# A helical minibinder against a DUF3631 protein

The target was a DUF3631 domain-containing protein from Pseudoroseomonas deserti. Its site combined a helical surface, bearing both nonpolar and acidic side chains, with the neighbouring loops.

Target sequence: MELASFPRVPLVDLRHAPDEESGSKRPQPCMPVLIEELIASSGKPYISAQLLSSPDLCSLLEDMRIVPPRTRALKGVLEVLGFRLLGRVTVEGTPRRYWSRQPALFIRPSGLPDMKAIRHWHLTGRQA

The starting minibinder, 64 residues long: HEEEERRQKRAMIEVFNMLINRLKKKIAKLEEASAGSDASKAEIESLERRANNTQASIRYLLAQ

Predicted complex (target, then binder):
Amino acid sequence: MELASFPRVPLVDLRHAPDEESGSKRPQPCMPVLIEELIASSGKPYISAQLLSSPDLCSLLEDMRIVPPRTRALKGVLEVLGFRLLGRVTVEGTPRRYWSRQPALFIRPSGLPDMKAIRHWHLTGRQA
Amino acid sequence: HEEEERRQKRAMIEVFNMLINRLKKKIAKLEEASAGSDASKAEIESLERRANNTQASIRYLLAQ
């Protein structure tokens, strides 16, 4: 199959922007593409555009024998992908950092994260 | 350290190949099931863009 609209390299900024620091800590240029596709295909409510648990995403990468980005690099990747940090919520006894492309689903009118809504979505994939 | 980087690249390429195959199957099912509707065309185009980005990532990794 030939797709005439294909970009030559994933995400324009990956070629020139990722490493203001030289050395071994530069982000993997293909990591945003990989994470985007894993989110789209995971089938898990807590690895989705609506709700993303970063430690569970890292575990998924490790299961595939891919070393996850470190915390600072992962934050940058998720922000490029349009995720906003919601906060830390304990689910099933484990504290997890959550992100979302649709943070309005999980923010109370007060502006604070709705911890019960986050937990419910993590467990069910449905809005509480 | 250099062997670990090579292993890392291979693992990423394997996952990208799996993802491309899933996208191609999805496109084929939509082409078979739709009669060229506008909604199906937009979804197929979106899936094609994702497949292209994934293929470009494989090419990038192989060129390293």
């Amino acid at each position: 199959m030939e797709l005439a609209s294909f970009p030559r390299v994933p995400l324009v900024d990956l070629r020139h922007a990722p490493d203001e620091e030289s050395g071994s800590k530069r982000p993997q240029p293909c990591m945003p593409v990989l994470i985007e596709e894993l989110i789209a295909s995971s089938g898990k409510p807590y690895i989705s555009a609506q709700l993303l648990s970063s430690p569970d995403l890292c575990s998924l990468l490790e299961d595939m024998r891919i070393v996850p980005p470190r915390t600072r690099a992962l934050k940058g990747v998720l922000e490029v992908l349009g995720f906003r940090l919601l906060g830390r919520v304990t689910v099933e006894g484990t504290p997890r950092r959550y992100w979302s492309r649709q943070p309005a689903l999980f923010i109370r009118p007060s502006g604070l994260p709705d911890m019960k809504a986050i937990r419910h979505w993590h467990l069910t994939g449905r809005q509480a | 350290h250099e062997e670990e980087e090579r292993r890392q690249k291979r693992a990423m390429i394997e996952v990208f190949n799996m993802l491309i195959n899933r996208l191609k199957k999805k496109i084929a099912k939509l082409e078979e099931a739709s009669a060229g509707s506008d909604a199906s065309k937009a979804e197929i185009e979106s899936l094609e863009r994702r497949a292209n980005n994934t293929q470009a990532s494989i090419r990038y990794l192989l060129a390293q």

All structures and binding outcomes here were computed from modelled complexes, and none was measured.

Along the binder's first helix, Q8, A11, M12 and V15 lay against the target stretch from M64 to V67, while M12, V15, F16 and L19 met the target helix running through C30, V33, L34 and E37. From the binder's second helix, R50 formed a salt bridge with target E37, and S57, Y60 and L61 gathered around target C30. Each mutant was made from the running best, initially this design, and compared with it.

## The face of the first helix

For the L19F variant, the predicted binding affinity held steady. Binder L19 had rested against target E37, and the larger phenylalanine also reached target L34 and L38, while binder M12 lost touch with target Q28. The extra nonpolar contact brought no net gain, so the swap was not kept.

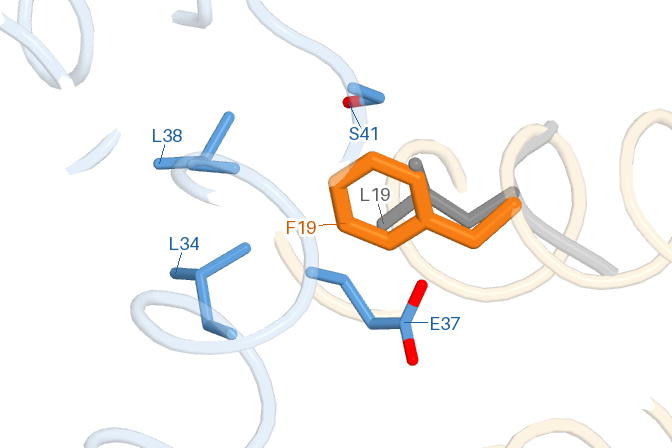
L19F near target L34, E37 and L38, with the old binder overlaid on the new pose, the old side chain gray, the new one orange and target residues blue. Here and below, any dashes link polar atoms that lie close in one sampled model; the text goes by what most predictions agree on, which may be fewer bonds.

M12Q was predicted to be a worse binder. The methionine had spanned target Q28, C30 and I66, whereas glutamine held only I66. The binder shifted, and its Q8 gained a hydrogen bond to the backbone of target R65. Glutamine is nearly as long as methionine, so its polar amide was probably a poor match for this greasy patch.

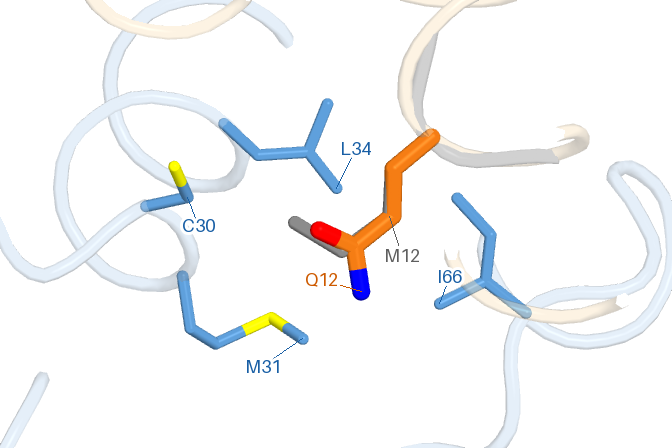
M12Q near target C30, L34 and I66, with the old binder overlaid on the new pose.

For A11S, the computation gave essentially unaltered binding. Serine kept the alanine's contact with target R65 and added a hydrogen bond to that residue's backbone. Such a bond may only repay the cost of stripping water from the hydroxyl. The running best kept its alanine.

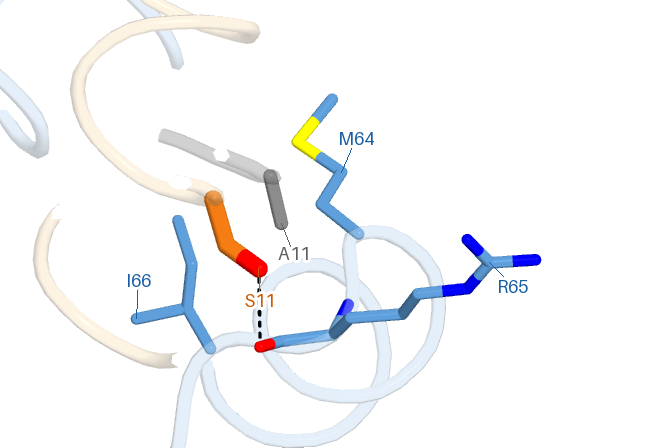
A11S beside target M64, R65 and I66.

With Q8N, A11S and L19F together, the predicted affinity fell steeply. Binder Q8 had lain against target I66 and V67 and bonded to the V67 backbone, but the mutant could not be placed reliably, leaving no new contacts to read. A11S and L19F had each been neutral alone, so the cause could have been the shorter asparagine or the combination.

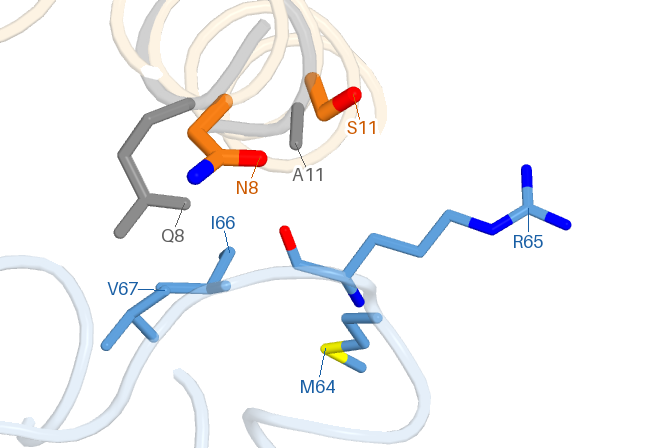
Q8N and A11S beside target M64 to V67, with the mutant overlaid on the earlier pose.

V15H came out of the modelling as a far worse binder. The valine had sat among target L34, M64 and I66, a hydrophobic cluster where the two parts of the site met. With histidine, no convincing bound arrangement emerged. I would infer that the ring was too large, too polar or both for that space.

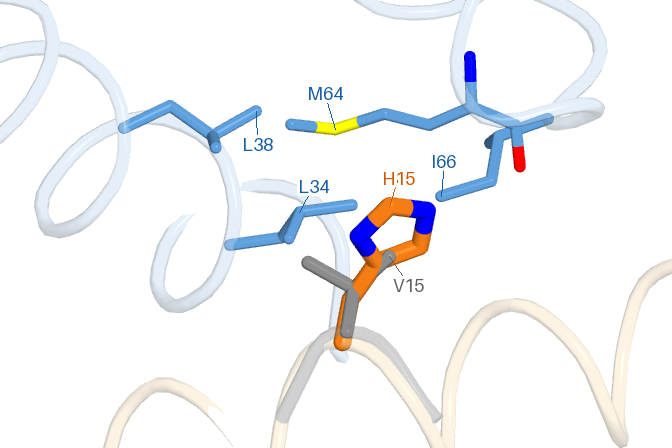
V15H among target L34, M64 and I66, with the mutant overlaid on the earlier pose.

Computed binding for Q8R, A11F and E48D was much weaker. The first two swaps put larger side chains where the binder had met target R65 to V67, and the third shortened a second-helix residue that had only grazed target F6. Crowding at the loop was plausible, but the placement was uncertain and no swap could be singled out.

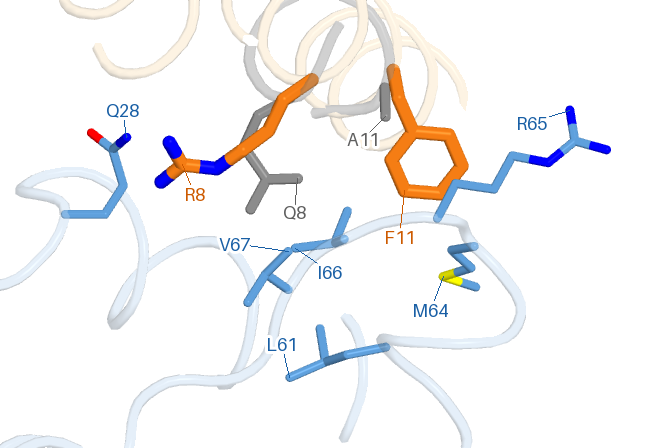
Q8R and A11F near target Q28 and M64 to V67, with the mutant overlaid on the earlier pose.

## Around target C30 and V33

For the mutant carrying R59T, Y60W and L61Y, predicted affinity stayed about level. Near the end of the binder's second helix, threonine gave up a faint contact with target P7, tryptophan lay on target R26 and P27 where tyrosine had covered P29 and C30, and position 61 stayed on target C30.

In the shifted pose, binder T54 reached target V33, binder A56 reached target P27, and binder S57 bonded to the backbone of target Q28. Meanwhile binder M12 and V15 lost target Q28 and L34, respectively. Gains on one helix may have cancelled losses on the other, and the starting design remained the running best.

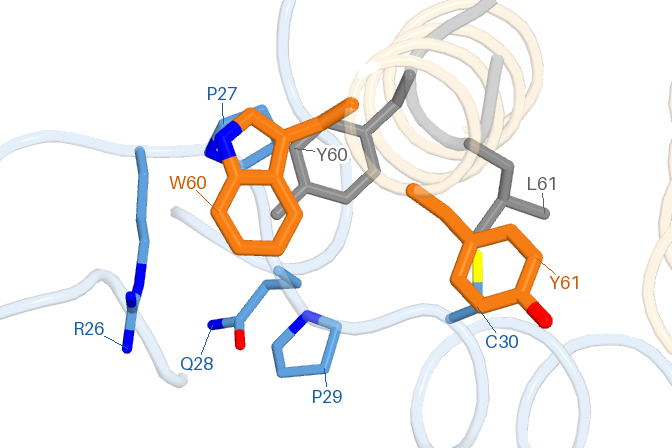
Y60W and L61Y beside target R26 to C30.

M12V was, by prediction, a worse binder. Like glutamine, valine kept target I66 but lost Q28 and C30 as the binder moved. Being nonpolar was apparently not enough here, and the short, branched side chain probably lacked methionine's reach.

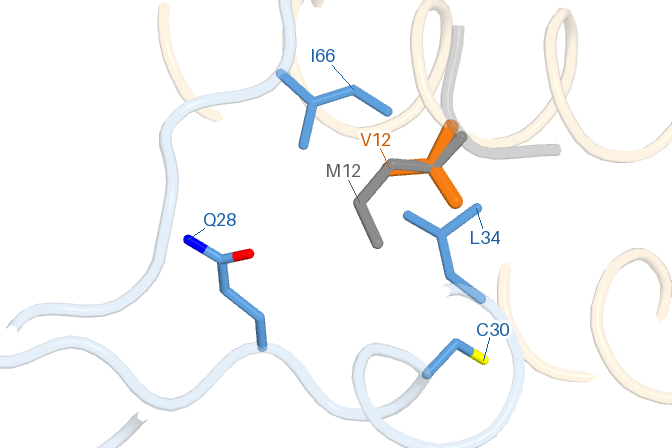
M12V near target Q28, C30, L34 and I66.

For N53D, the computation gave weaker binding. On the second helix, the asparagine had brushed target P10 and V33, while aspartate formed a salt bridge with target R8 in an altered pose. The new pair may have drawn the binder away from a better fit, or failed to repay the cost of bringing a charge near nonpolar surface.

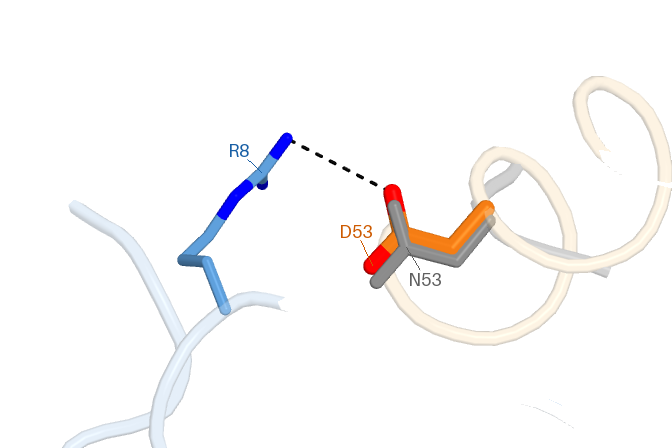
N53D with target R8, the old binder overlaid on the new pose.

## The edge along target M64 to V67

With E4R, Q8N and K9R, the predicted affinity improved, and this mutant became the running best. Binder E4 had only skimmed target V67, and neither new arginine made a lasting contact, just as K9 had made none. The pose shifted, with binder N8 keeping the backbone hydrogen bond and packing at target V67 but letting go of I66.

These contacts did not explain the gain, and the credit could not be divided among the swaps. They did show that asparagine could be accommodated at position 8, despite its earlier result alongside A11S and L19F.

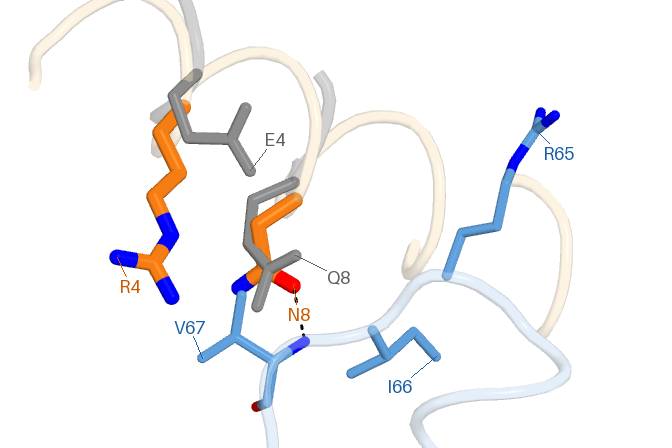
Q8N and E4R beside target R65, I66 and V67, with the old binder overlaid on the new pose.

E14R was modelled as a roughly neutral change. The glutamate, on the first helix, had no steady partner, whereas arginine reached the backbone of target M64 with a hydrogen bond as the pose adjusted. Pinning down a flexible side chain may have cost as much as the bond returned, and the swap was not carried forward.

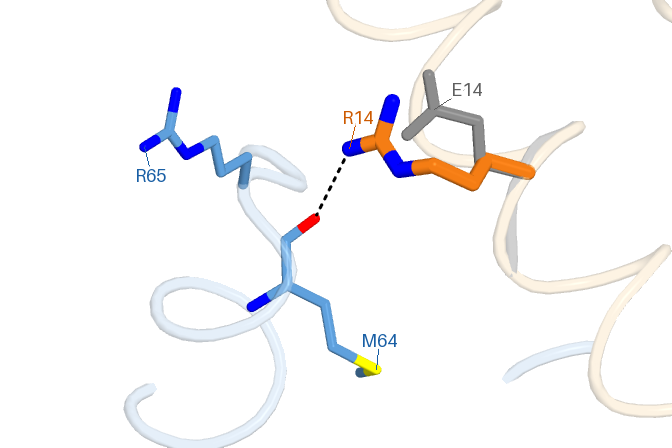
E14R beside target M64 and R65, with the old binder overlaid on the new pose.

## Target E37 and its surroundings

Computed binding for F16I, L23V and R50Q was far weaker. Binder F16 had covered target C30, V33 and L34, binder L23 had just reached target E37, and binder R50 had paired with that same glutamate. The swaps removed an aromatic ring and a positive charge at once, and no dependable complex remained to show which loss mattered.

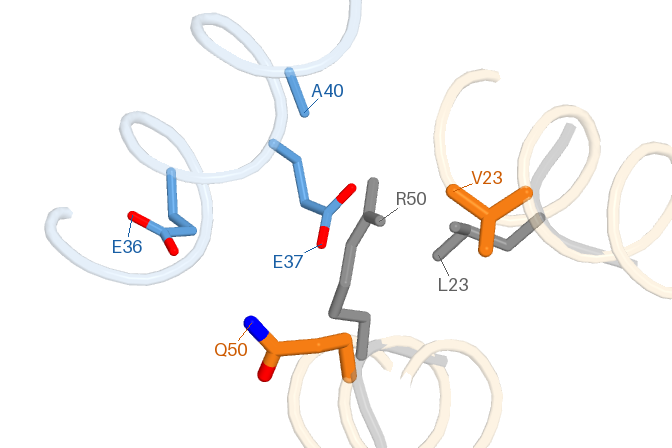
R50Q and L23V near target E36, E37 and A40, with the mutant overlaid on the earlier pose.

For R50L alone, the predicted affinity dropped sharply. The arginine had both lain against target E37 and formed a salt bridge with it, and with leucine the binder found no well-defined position. Leucine offers nonpolar packing but has neither the reach nor the charge, which suggested that this ion pair helped anchor the second helix.

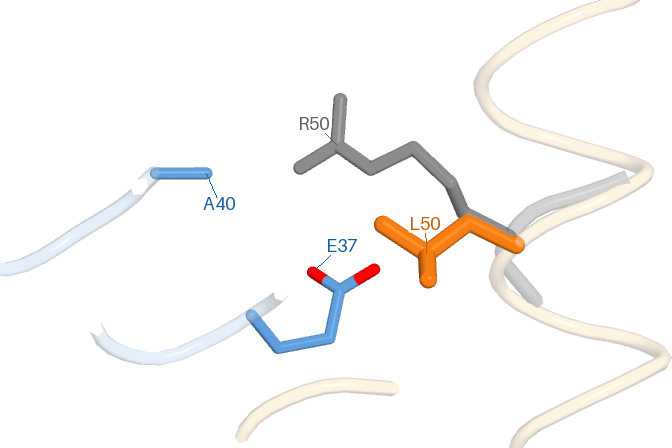
R50L near target E37 and A40, with the mutant overlaid on the earlier pose.

A11S, M12I and L19R together were predicted to make a far worse binder. The original residues had met target R65, the C30 and I66 patch, and E37, respectively, and the mutant had no trustworthy pose. Branched isoleucine may have shared valine's difficulty at position 12, and arginine put a charge in place of a leucine, but these effects could not be separated.

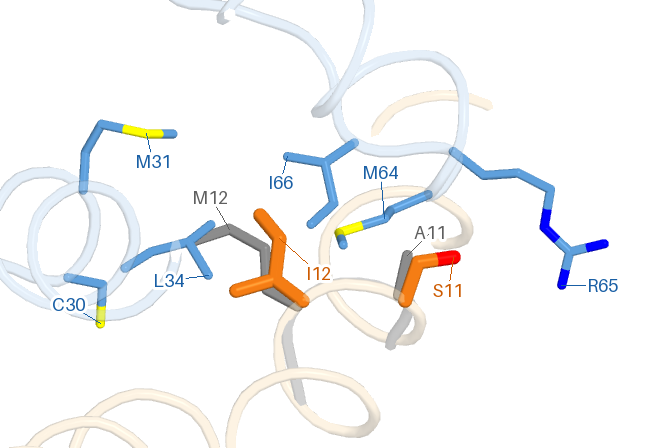
M12I and A11S near target C30, L34, R65 and I66, with the mutant overlaid on the earlier pose.

For L19K, the computation gave much weaker binding. Since the leucine lay against target E37, a salt bridge might have seemed within reach, yet the mutant could not be seated with any certainty. Given that phenylalanine had been tolerated, position 19 probably needed nonpolar bulk. Target E37 also already had a positive partner in binder R50.

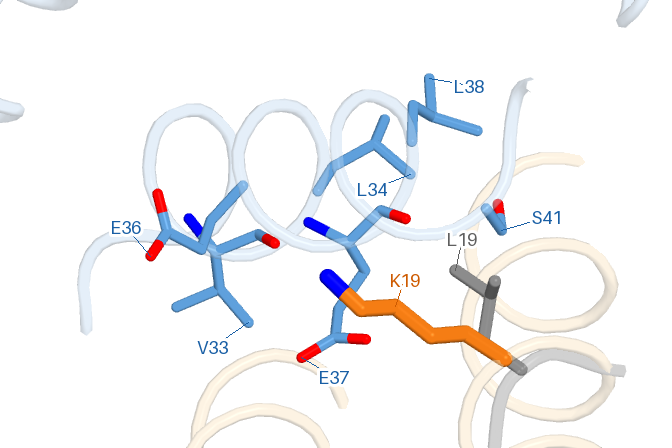
L19K near target L34, E37 and L38, with the mutant overlaid on the earlier pose.

With R50E, Y60F and L61I, the predicted affinity declined severely. Binder Y60 and L61 had both leaned on target C30, and their replacements were fairly conservative, whereas R50E set a negative charge opposite target E37. Repulsion was the natural suspect and fitted the R50L result, although without a reliable complex the other swaps could not be cleared.

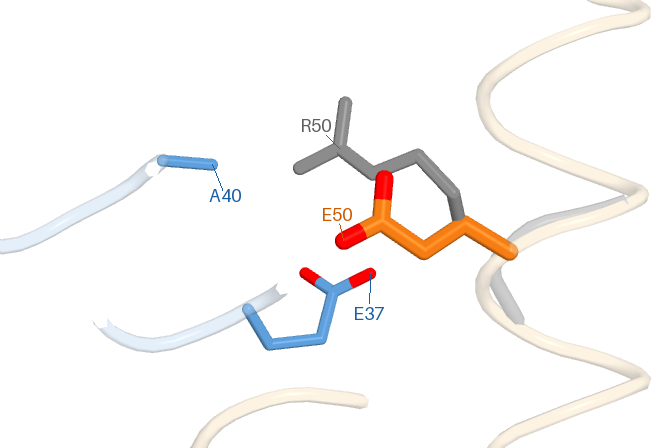
R50E near target E37 and A40, with the mutant overlaid on the earlier pose.

## The flanks of the hydrophobic patch

A11Y, E14Q and A56I gave what was modelled as a much worse binder. Tyrosine still lay against target R65, position 14 still had no steady partner, and isoleucine on the second helix gained a contact with target P7 that alanine had lacked. Those contacts did not account for so large a loss, though the pose moved and added bulk at 11 or 56 may have displaced it.

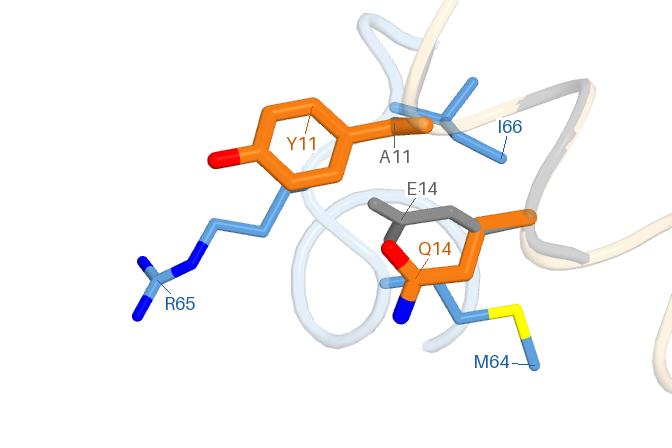
A11Y and E14Q beside target M64, R65 and I66, with the old binder overlaid on the new pose.

Computed binding for N53L was tighter, and the swap joined the running best. Where asparagine had only grazed target V33, leucine packed against it. The two side chains are similar in size, so the gain probably came from presenting hydrocarbon to the valine in place of a polar amide. That reading also fitted the poorer result with aspartate.

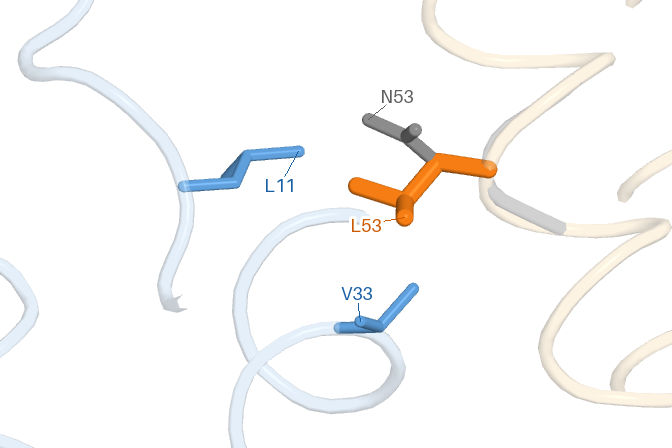
N53L beside target L11 and V33, with the old binder overlaid on the new pose.

For the mutant combining A11R, M12L and A39R, the predicted affinity declined. Binder R11 kept the contact with target R65 and bonded to the backbone of target M64, while position 39 had no steady contact before or after. Leucine at 12 held target Q28 and I66 but lost C30, and in the shifted pose binder V15 lost target L34. The loss of C30 echoed M12Q and M12V, though M12L was not tested alone. None of these swaps was kept.

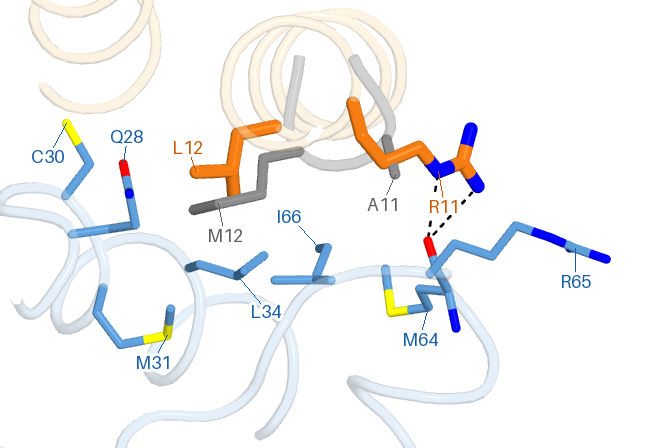
M12L and A11R near target Q28, C30, L34 and M64 to I66.

## The interface as a whole

The best design overall carried E4R, Q8N, K9R and N53L. It was predicted to bind better than the start, and its interface was modelled with confidence.

Final sequence: HEERERRNRRAMIEVFNMLINRLKKKIAKLEEASAGSDASKAEIESLERRANLTQASIRYLLAQ

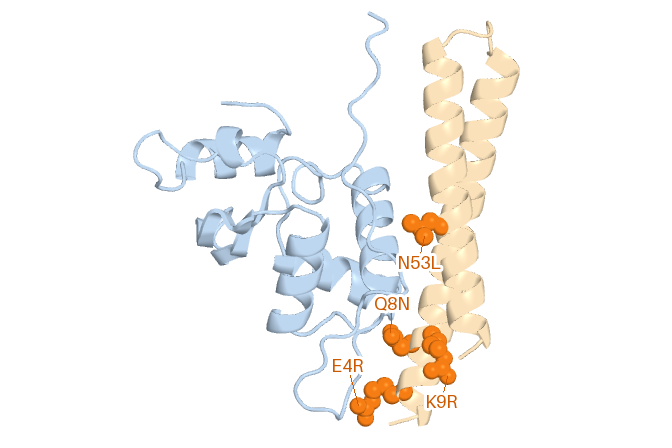
The whole final complex, with the target pale blue, the binder pale orange and the side chains that differ from the start as orange spheres.

The predictions favored a nonpolar face on the binder's first helix. That meant a long, flexible methionine at 12 to span target C30 and I66, a compact valine at 15 against target L34, M64 and I66, and leucine or phenylalanine at 19. Binder F16 covered target C30, V33 and L34, although it was never changed alone. At the loop, an amide at binder position 8 bonded to the backbone of target V67, and alanine or serine sufficed at 11. Larger residues there appeared only in combinations that fared worse.

On the second helix, the predictions favored arginine at 50 to pair with target E37 and leucine at 53 to cover target V33, with some latitude among large side chains at 60 and 61. They argued against removing the arginine at 50, shortening position 12, and putting polar or charged groups at 12, 15, 19 or 53. Extra hydrogen bonds at the rim brought no predicted gain by themselves, so the favored binder kept its hydrophobic patch intact, with the salt bridge to target E37 beside it.